User: The target is a YdhG-like domain-containing protein from Micrococcales, possibly just one domain of it: MAPFETVEAYLSALSGPSRDAVERLRATILAELPGAEERISYGIPAFFVDGRVAMYVAGWKGHVSVYPIPEGDEAYAAETAPYVAGRGTLKFPLSAPLPLELVARTARLHLNRVRGTGQPAG

The starting design is this nanobody: QVQLQESGGGLVQAGGSLRLSCKASGINVYLDIRTWYRQAPGKERELVALIMEGGGSRTVDSVKGRFTISRDNVQNTVYLEMNNLKPEDTAVYYCNAFSLSTMEDYWGQGTQVTVSS

Predicted starting complex, target first:
């Protein structure tokens, strides 16, 4: 039995508010990661670019999250600080507007890291 | 370096309970996602439950209301409380830990759970 073989099956199992939030995060991330492959990895949706995982999203009872937190400049770190949970989680409560532009920047940072590590300056 | 060790499996009568443990040692990276899988004879390995360091946990529908996942970050141990066990829960149970910072995962060797009628 494979209850979450696809991202669509995963979304179908979420509550309405959680599903809506994950769908909005997913759309935002895909817009920044052209050609990304989506699949379930470790029980949650993952986005792969050039065969490497760039990031994860997940929906929970009262929040949605993206993983991991990429390194960014000082402004990015300050803007993400209210959402940091643990060491690798940006956590967004469902009771508040989703910071979709911040999610888009997060996706761009992950894209740069995945493609930057594949093509070093040397 | 990171090693996971499952324990708590065994033979139990249907309707009984077991508590599985997965202790992590040799930890040199943060373990963000902890997951229990199981594999019954002749079947593919399937996800059972997961728990995130930053909050959130989930169990699959087939065990919902019967199994509970929890984690103790001080002891680096994840638990699977299994209640009202059924013969179809018979499987080898594996724990997995995944580090979001390194994108590496680690697997335990598995612990057998056998539920007799």
């Amino acid at each position: 039995m494979a209850p979450f073989e696809t991202v669509e099956a995963y979304l179908s199992a979420l509550s309405g508010p959680s599903r809506d939030a994950v769908e909005r995060l997913r759309a935002t991330i895909l817009a920044e990661l052209p050609g990304a492959e989506e699949r379930i990895s470790y029980g949650i949706p993952a986005f792969f670019v050039d065969g490497r995982v760039a990031m994860y999203v997940a929906g929970w009872k009262g929040h949605v999250s993206v993983y991991p937190i990429p390194e960014g400049d000082e402004a990015y770190a300050a803007e993400t600080a209210p959402y940091v949970a643990g060491r690798g989680t940006l956590k967004f409560p469902l009771s508040a507007p989703l910071p979709l532009e911040l999610v888009a920047r997060t996706a761009r940072l992950h894209l740069n890291r995945v493609r930057g590590t594949g093509q070093p300056a040397g | 370096q990171v090693q996971l060790q499952e324990s708590g499996g065994g033979l139990v009568q249907a309707g009984g309970s077991l508590r599985l443990s997965c202790k992590a040692s040799g930890i040199n990276v943060y373990l963000d996602i902890r997951t229990w899988y199981r594999q019954a004879p002749g079947k593919e390995r399937e996800l059972v439950a997961l728990i995130m360091e930053g909050g959130g946990s989930r169990t699959v529908d087939s065990v919902k209301g019967r199994f509970t996942i929890s984690r103790d970050n001080v002891q680096n141990t994840v638990y699977l409380e299994m209640n009202n066990l059924k013969p179809e829960d018979t499987a080898v149970y594996y724990c997995n830990a995944f580090s979001l910072s390194t994108m590496e995962d680690y697997w335990g060797q598995g612990t057998q759970v056998t539920v007799s009628s």

How does it sit on the target?

Expert: All structures and binding effects here are computed, not measured. Numbering runs sequentially along each chain, without an antibody scheme.

The nanobody covers a patch rich in aromatic residues. In CDR3, Asn96, Phe98 and Asp105 gather around the target's Tyr42, with Asp105 hydrogen bonding to it. Phe98 and Leu100 meet the target's Tyr56, Leu100 also reaches Tyr67, and Met103 lies against Val53 and Pro68. In CDR2, Leu50 and Met52 rest on the target's Trp60, and Arg58 on its Tyr10. In CDR1, Tyr30 leans on the target's Arg87.

User: The first variant combines I33R, E53G and G55A. In the parent sequence, Ile33 grazes the target's Tyr42 and Ile44, Glu53 its Ala85 to Arg87 loop, and Gly55 its Trp60 and His63. Is predicted binding diminished?

Expert: Yes, greatly, and no reliable binding pose emerges. Arginine may be a poor fit beside that hydrophobic surface, but the three mutations cannot be judged separately.

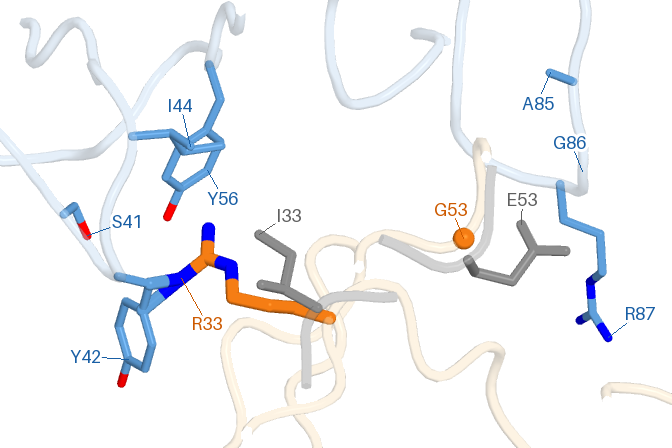
I33R and E53G near the target's Tyr42, Ile44 and Arg87, with old side chains gray, new ones orange and target residues blue. Here and below, any dashes link polar atoms that lie close in one sampled model; a bond that most other predictions lack is treated as absent in the text.

User: Take Y30R, G54I and N96W. Tyr30 contacts the target's Arg87, Gly54 skims its Ala85, Thr89 and Lys91, and Asn96 meets its Tyr42. Is this variant predicted to be a stronger or weaker binder?

Expert: Much weaker, with no trustworthy placement on the target. Charge repulsion from the target's Arg87, or crowding by the two bulkier residues, could be responsible.

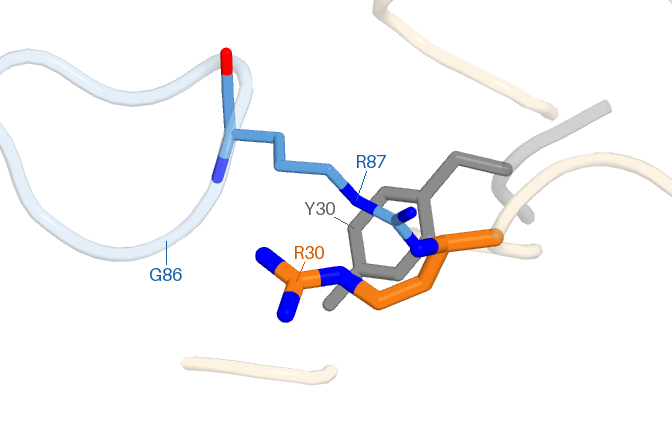
Y30R beside the target's Gly86 and Arg87.

User: Leu50 touches the target's Gly43 and Trp60, Gly55 brushes its Trp60 and His63, and Phe98 lies against its Tyr42 and Tyr56. True or false: L50E, G55S and F98W together would favor binding.

Expert: False; they are predicted to disfavor it strongly, and the model finds no convincing complex. Burying a charge at position 50 is one possible cost, though nothing isolates it.

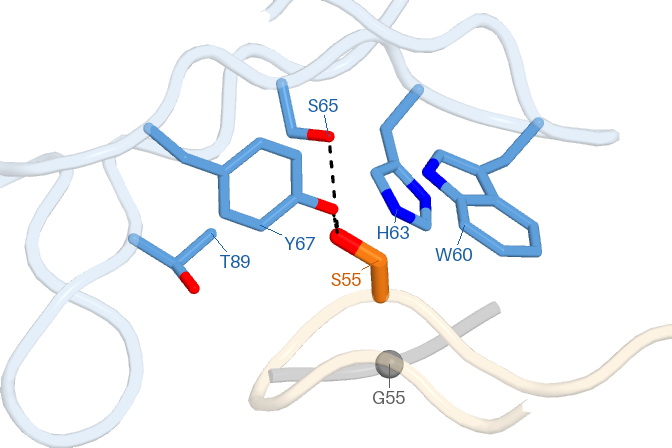
G55S near the target's Trp60, His63 and Ser65.

User: Glu53 only skirts the target's Ala85, Gly86 and Arg87. Say whether E53D alone raises predicted binding.

Expert: It doesn't; predicted binding is about flat, and the parent sequence stays. Asp53 still grazes the target's Gly86 and Arg87, so shortening a loosely engaged acid seems to matter little here.

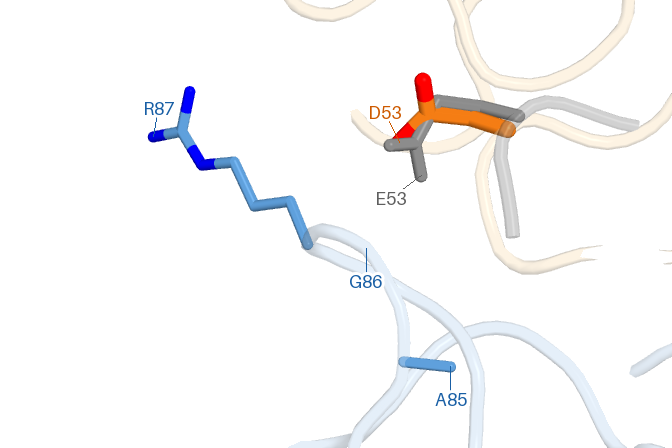
E53D beside the target's Ala85, Gly86 and Arg87.

User: Gly56 makes slight contact with the target's Trp60 and His63. Does G56D tend to improve or spoil binding?

Expert: It is predicted to improve it greatly, and this variant becomes the parent sequence. Asp56 settles against the target's Trp60 and hydrogen bonds to its His63. Elsewhere, Leu100 gains the target's Pro68, while Leu50 leaves Trp60. A short carboxylate probably anchors CDR2 where glycine has no side chain to offer.

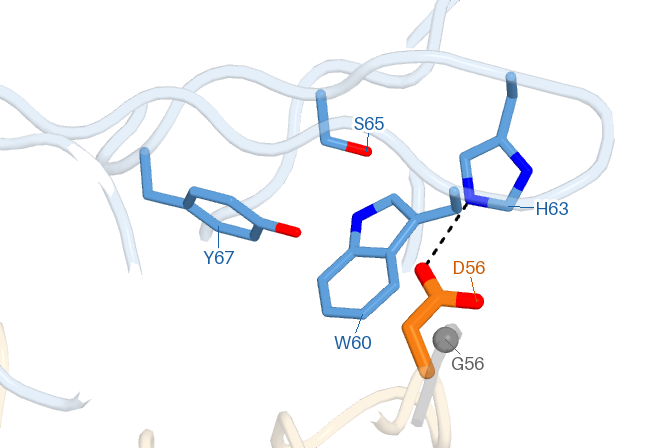
G56D beside the target's Trp60 and His63.

User: Ser99 in CDR3 has no lasting contact with the target. Is predicted binding diminished in the S99D variant?

Expert: No, it is about the same, and the mutation is not kept. Asp99 also stays clear of the target, which probably explains the tolerance. CDR1 gains contacts, while the binder's Glu44 loses the target's Pro3 and Arg58 loses a salt bridge to the target's Glu5.

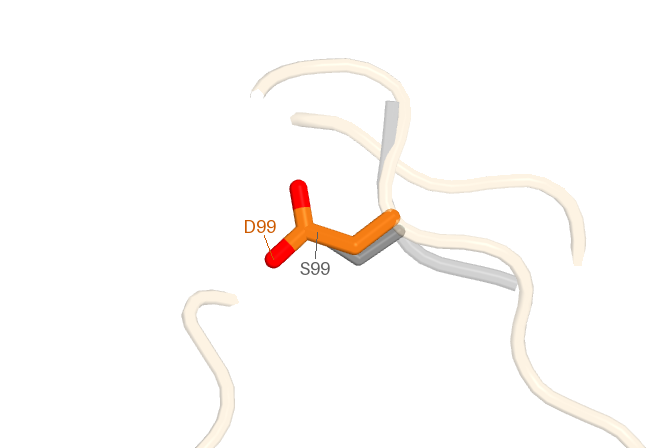
S99D, with no target residue close enough to be drawn.

User: With Asp56 in place, Glu53 lightly touches the target's Gly86 and Arg87. Is E53D now a stronger or weaker binder than the parent sequence?

Expert: Weaker, by prediction, so Glu53 stays. Asp53 hydrogen bonds to the target's Thr89 and to the backbone of Arg87 and Gly88, but Leu50 loses the target's Gly43, and the Pro3 and Glu5 contacts go. The shorter acid may pull CDR2 out of position, a cost that perhaps appears only once Asp56 anchors the loop.

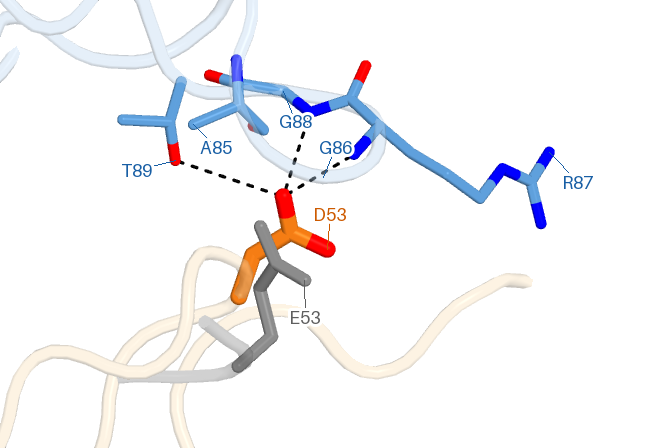
E53D beside the target's Arg87, Gly88 and Thr89.

User: Leu50 meets the target's Gly43, Glu53 grazes its Gly86 and Arg87, and Asp56 engages its Trp60 and His63. True or false: combining L50N, E53L and D56W would favor binding.

Expert: False; predicted binding falls sharply, and no dependable pose remains. Giving up the Asp56 hydrogen bond for a bulky ring is a plausible cause, but the other mutations may contribute.

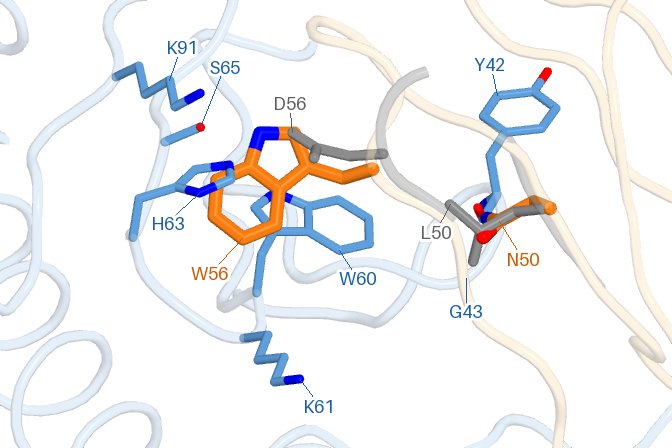
D56W and L50N near the target's Gly43, Trp60 and His63, with the variant laid onto the earlier design's pose.

User: Ser57 just brushes the target's Trp60. Say whether S57P raises predicted binding.

Expert: It doesn't; it lowers it a great deal. Pro57 has no stable target contact, and the nanobody shifts. Val60 reaches the target's Pro3, but Asp56 loses its bond to the target's His63 and Arg58 its salt bridge. Proline likely restricts the backbone beside the anchor.

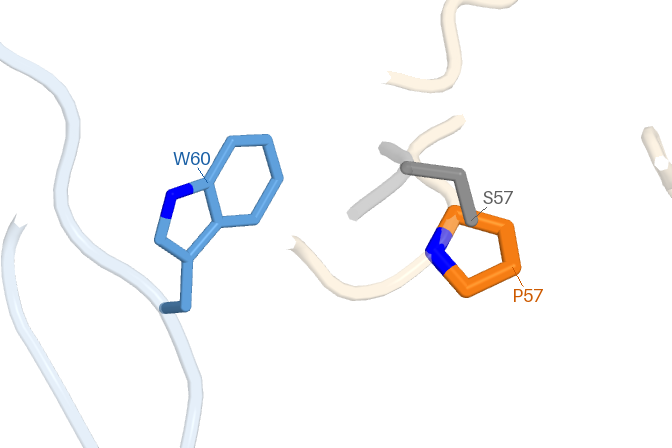
S57P near the target's Trp60.

User: In the parent sequence, Tyr30 both lies against the target's Arg87 and hydrogen bonds to it. Does Y30F tend to improve or spoil binding?

Expert: It seems to do neither in the predictions, so Tyr30 stays. Phe30 keeps the ring against the target's Arg87 without the hydrogen bond, suggesting that the hydroxyl adds little.

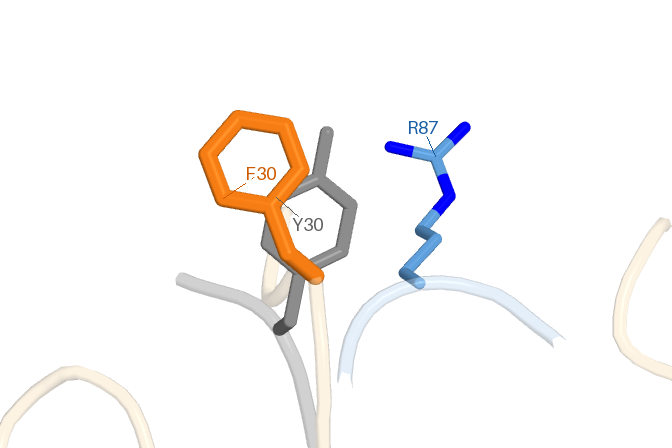
Y30F beside the target's Arg87, with the old binder laid onto the new pose.

User: Consider T35A, L50I and R58K. Thr35 touches the target's Tyr42 and Leu50 its Gly43. Arg58 pairs with its Glu5, contacts Tyr10 and bonds to the Gly43 backbone. Is predicted binding diminished?

Expert: Yes, greatly. The pose moves: Ala35 loses the target, and Ile50 meets its Tyr42 instead. Lys58 keeps the backbone bond but trades the target's Glu5 and Tyr10 for Trp60. Asp56 gains a hydrogen bond to Trp60, while Asp105 no longer lies against Tyr42. Together, these conservative changes seem to disturb the fit around that tyrosine.

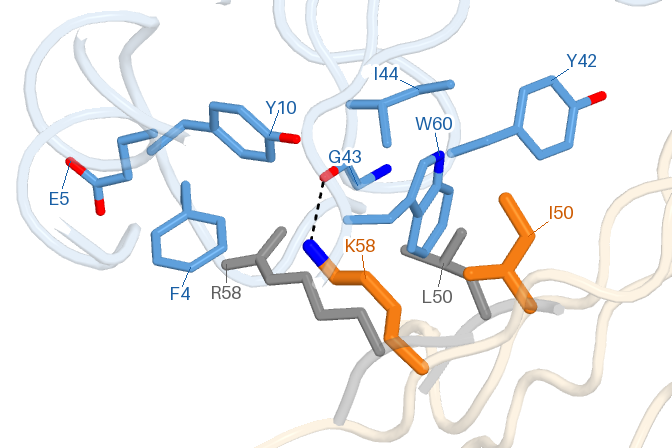
R58K and L50I near the target's Glu5, Tyr10, Tyr42 and Gly43.

User: Asp56 rests on the target's Trp60 and bonds to its His63. Is the D56S variant a stronger or weaker binder?

Expert: It is predicted to be weaker. Ser56 still contacts the target's Trp60 but loses the bond to His63. Since glycine lacks that bond too, aspartate's reach and charge probably account for its advantage.

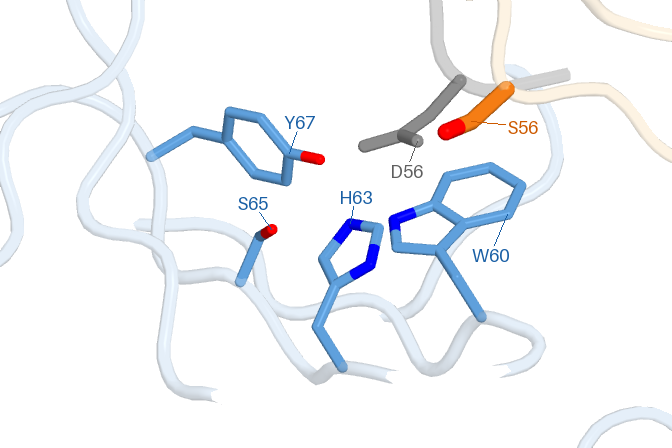
D56S beside the target's Trp60 and His63.

User: Leu31 and Gly54 have no persistent target contact, while Asp105 touches and hydrogen bonds to the target's Tyr42. True or false: L31D, G54D and D105E together would favor binding.

Expert: True; predicted binding improves, and all three enter the parent sequence. Glu105 preserves both interactions with the target's Tyr42. Asp31 grazes its Arg87, and Asp54 its Ala85, Thr89 and Lys91. Glu53 now nestles against the target's Gly86 and Gly88, bonding to the Gly88 backbone. Acids near Arg87 and Lys91 may help seat the loops, but no single mutation can take the credit.

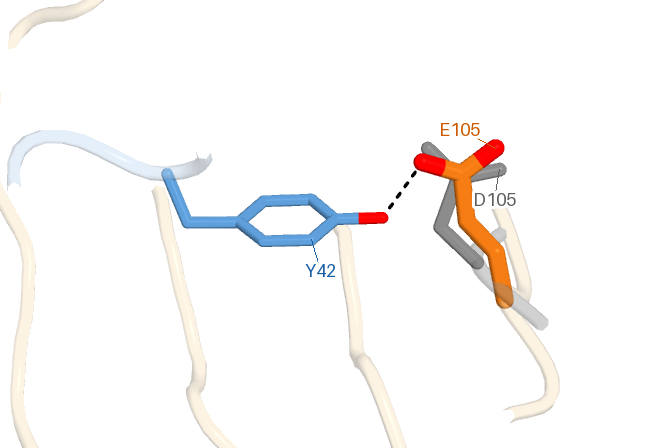
D105E beside the target's Tyr42.

User: Met52 sits among the target's Ile44, Trp60 and Tyr67. Say whether M52D raises predicted binding.

Expert: It doesn't; it lowers it sharply. Asp52 keeps the target's Trp60 and bonds to His63, but leaves Ile44 and Tyr67. The nanobody slides, gaining the target's Phe4, while Tyr30 loses Arg87 and both Ile33 and Thr35 lose Tyr42. A short, charged side chain probably cannot fill this hydrophobic site.

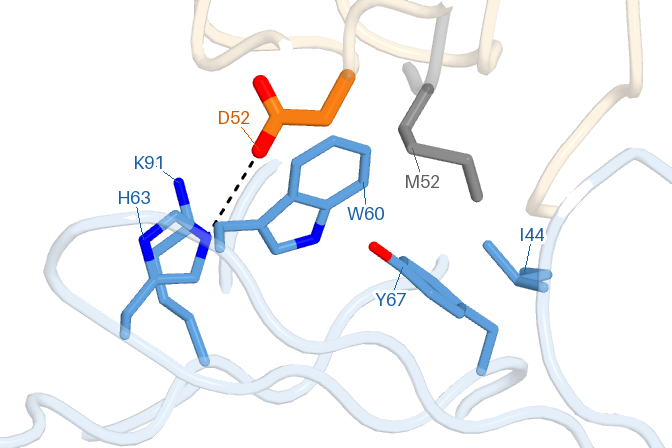
M52D among the target's Ile44, Trp60, His63 and Tyr67.

User: Asp54 skims the target's Ala85, Thr89 and Lys91. Phe98 meets its Tyr42 and Tyr56, and Leu100 its Tyr56, Tyr67 and Pro68. Do D54E, F98R and L100Q together tend to improve or spoil binding?

Expert: They are predicted to spoil it badly. Glu54 presses closer and bonds to the target's Thr89, while Glu53 loses its backbone bonds to Gly88 and Thr89. Arg98 hydrogen bonds to the target's Tyr42 and Tyr56, but neither it nor Gln100 keeps the nonpolar contact with Tyr56. The new bonds apparently fail to repay those losses, though the mutations are not separated.

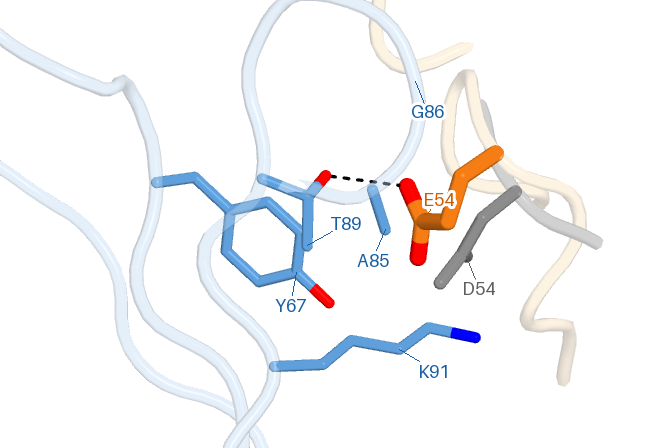
D54E near the target's Ala85, Thr89 and Lys91.

User: Ser57 still only grazes the target's Trp60. Is predicted binding diminished in the S57T variant?

Expert: Yes, greatly. Thr57 makes the same faint contact. Asp54 gains the target's Ala85, but Thr35 loses Tyr42, Leu50 loses Gly43, and Glu53 loses its close fit with Thr89. The local contacts don't explain so large a drop; branched threonine, like proline, may constrain the CDR2 backbone.

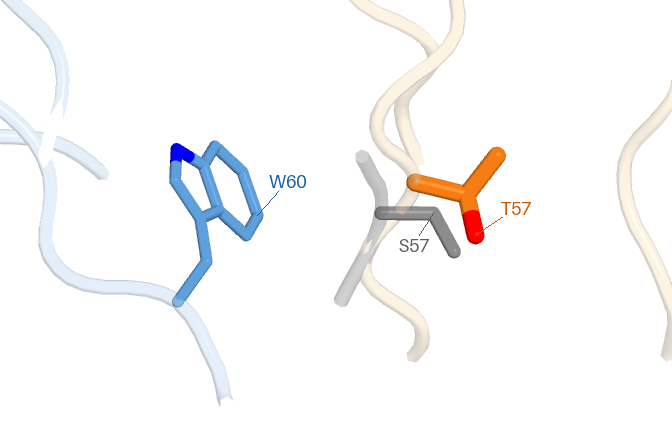
S57T near the target's Trp60.

User: Which design is best overall, and what does this target want?

Expert: The best carries L31D, G54D, G56D and D105E. It is predicted to bind far better than the start, with a confidently modelled interface: QVQLQESGGGLVQAGGSLRLSCKASGINVYDDIRTWYRQAPGKERELVALIMEDGDSRTVDSVKGRFTISRDNVQNTVYLEMNNLKPEDTAVYYCNAFSLSTMEEYWGQGTQVTVSS

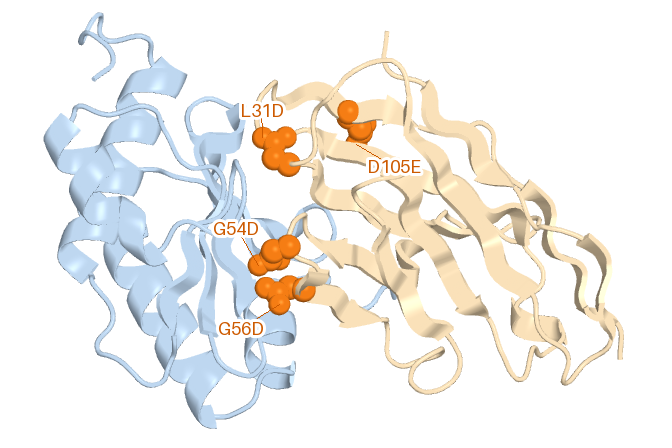
The whole final complex, with the target pale blue, the binder pale orange and side chains that differ from the start as orange spheres.

The predictions favor a hydrophobic center bordered by acids. The clearest preferences are Asp56, hydrogen bonding to the target's Trp60 and His63, and nonpolar Met52 against its Ile44, Trp60 and Tyr67. Phe98 and Leu100 cover the target's Tyr42, Tyr56 and Tyr67, although they are never changed alone. At the edges, the predictions favor Glu53 along the target's Gly86 to Thr89 loop and accept either tyrosine or phenylalanine at 30 against its Arg87. Asp31, Asp54 and Glu105, which bonds to the target's Tyr42, are supported only as a group.

The predictions disfavor aspartate at 52, shortening Glu53 once Asp56 is present, and replacing Ser57 with proline or threonine. They also caution against trading the nonpolar CDR3 contacts for polar ones, since added hydrogen bonds appear to help little when the surrounding fit is lost.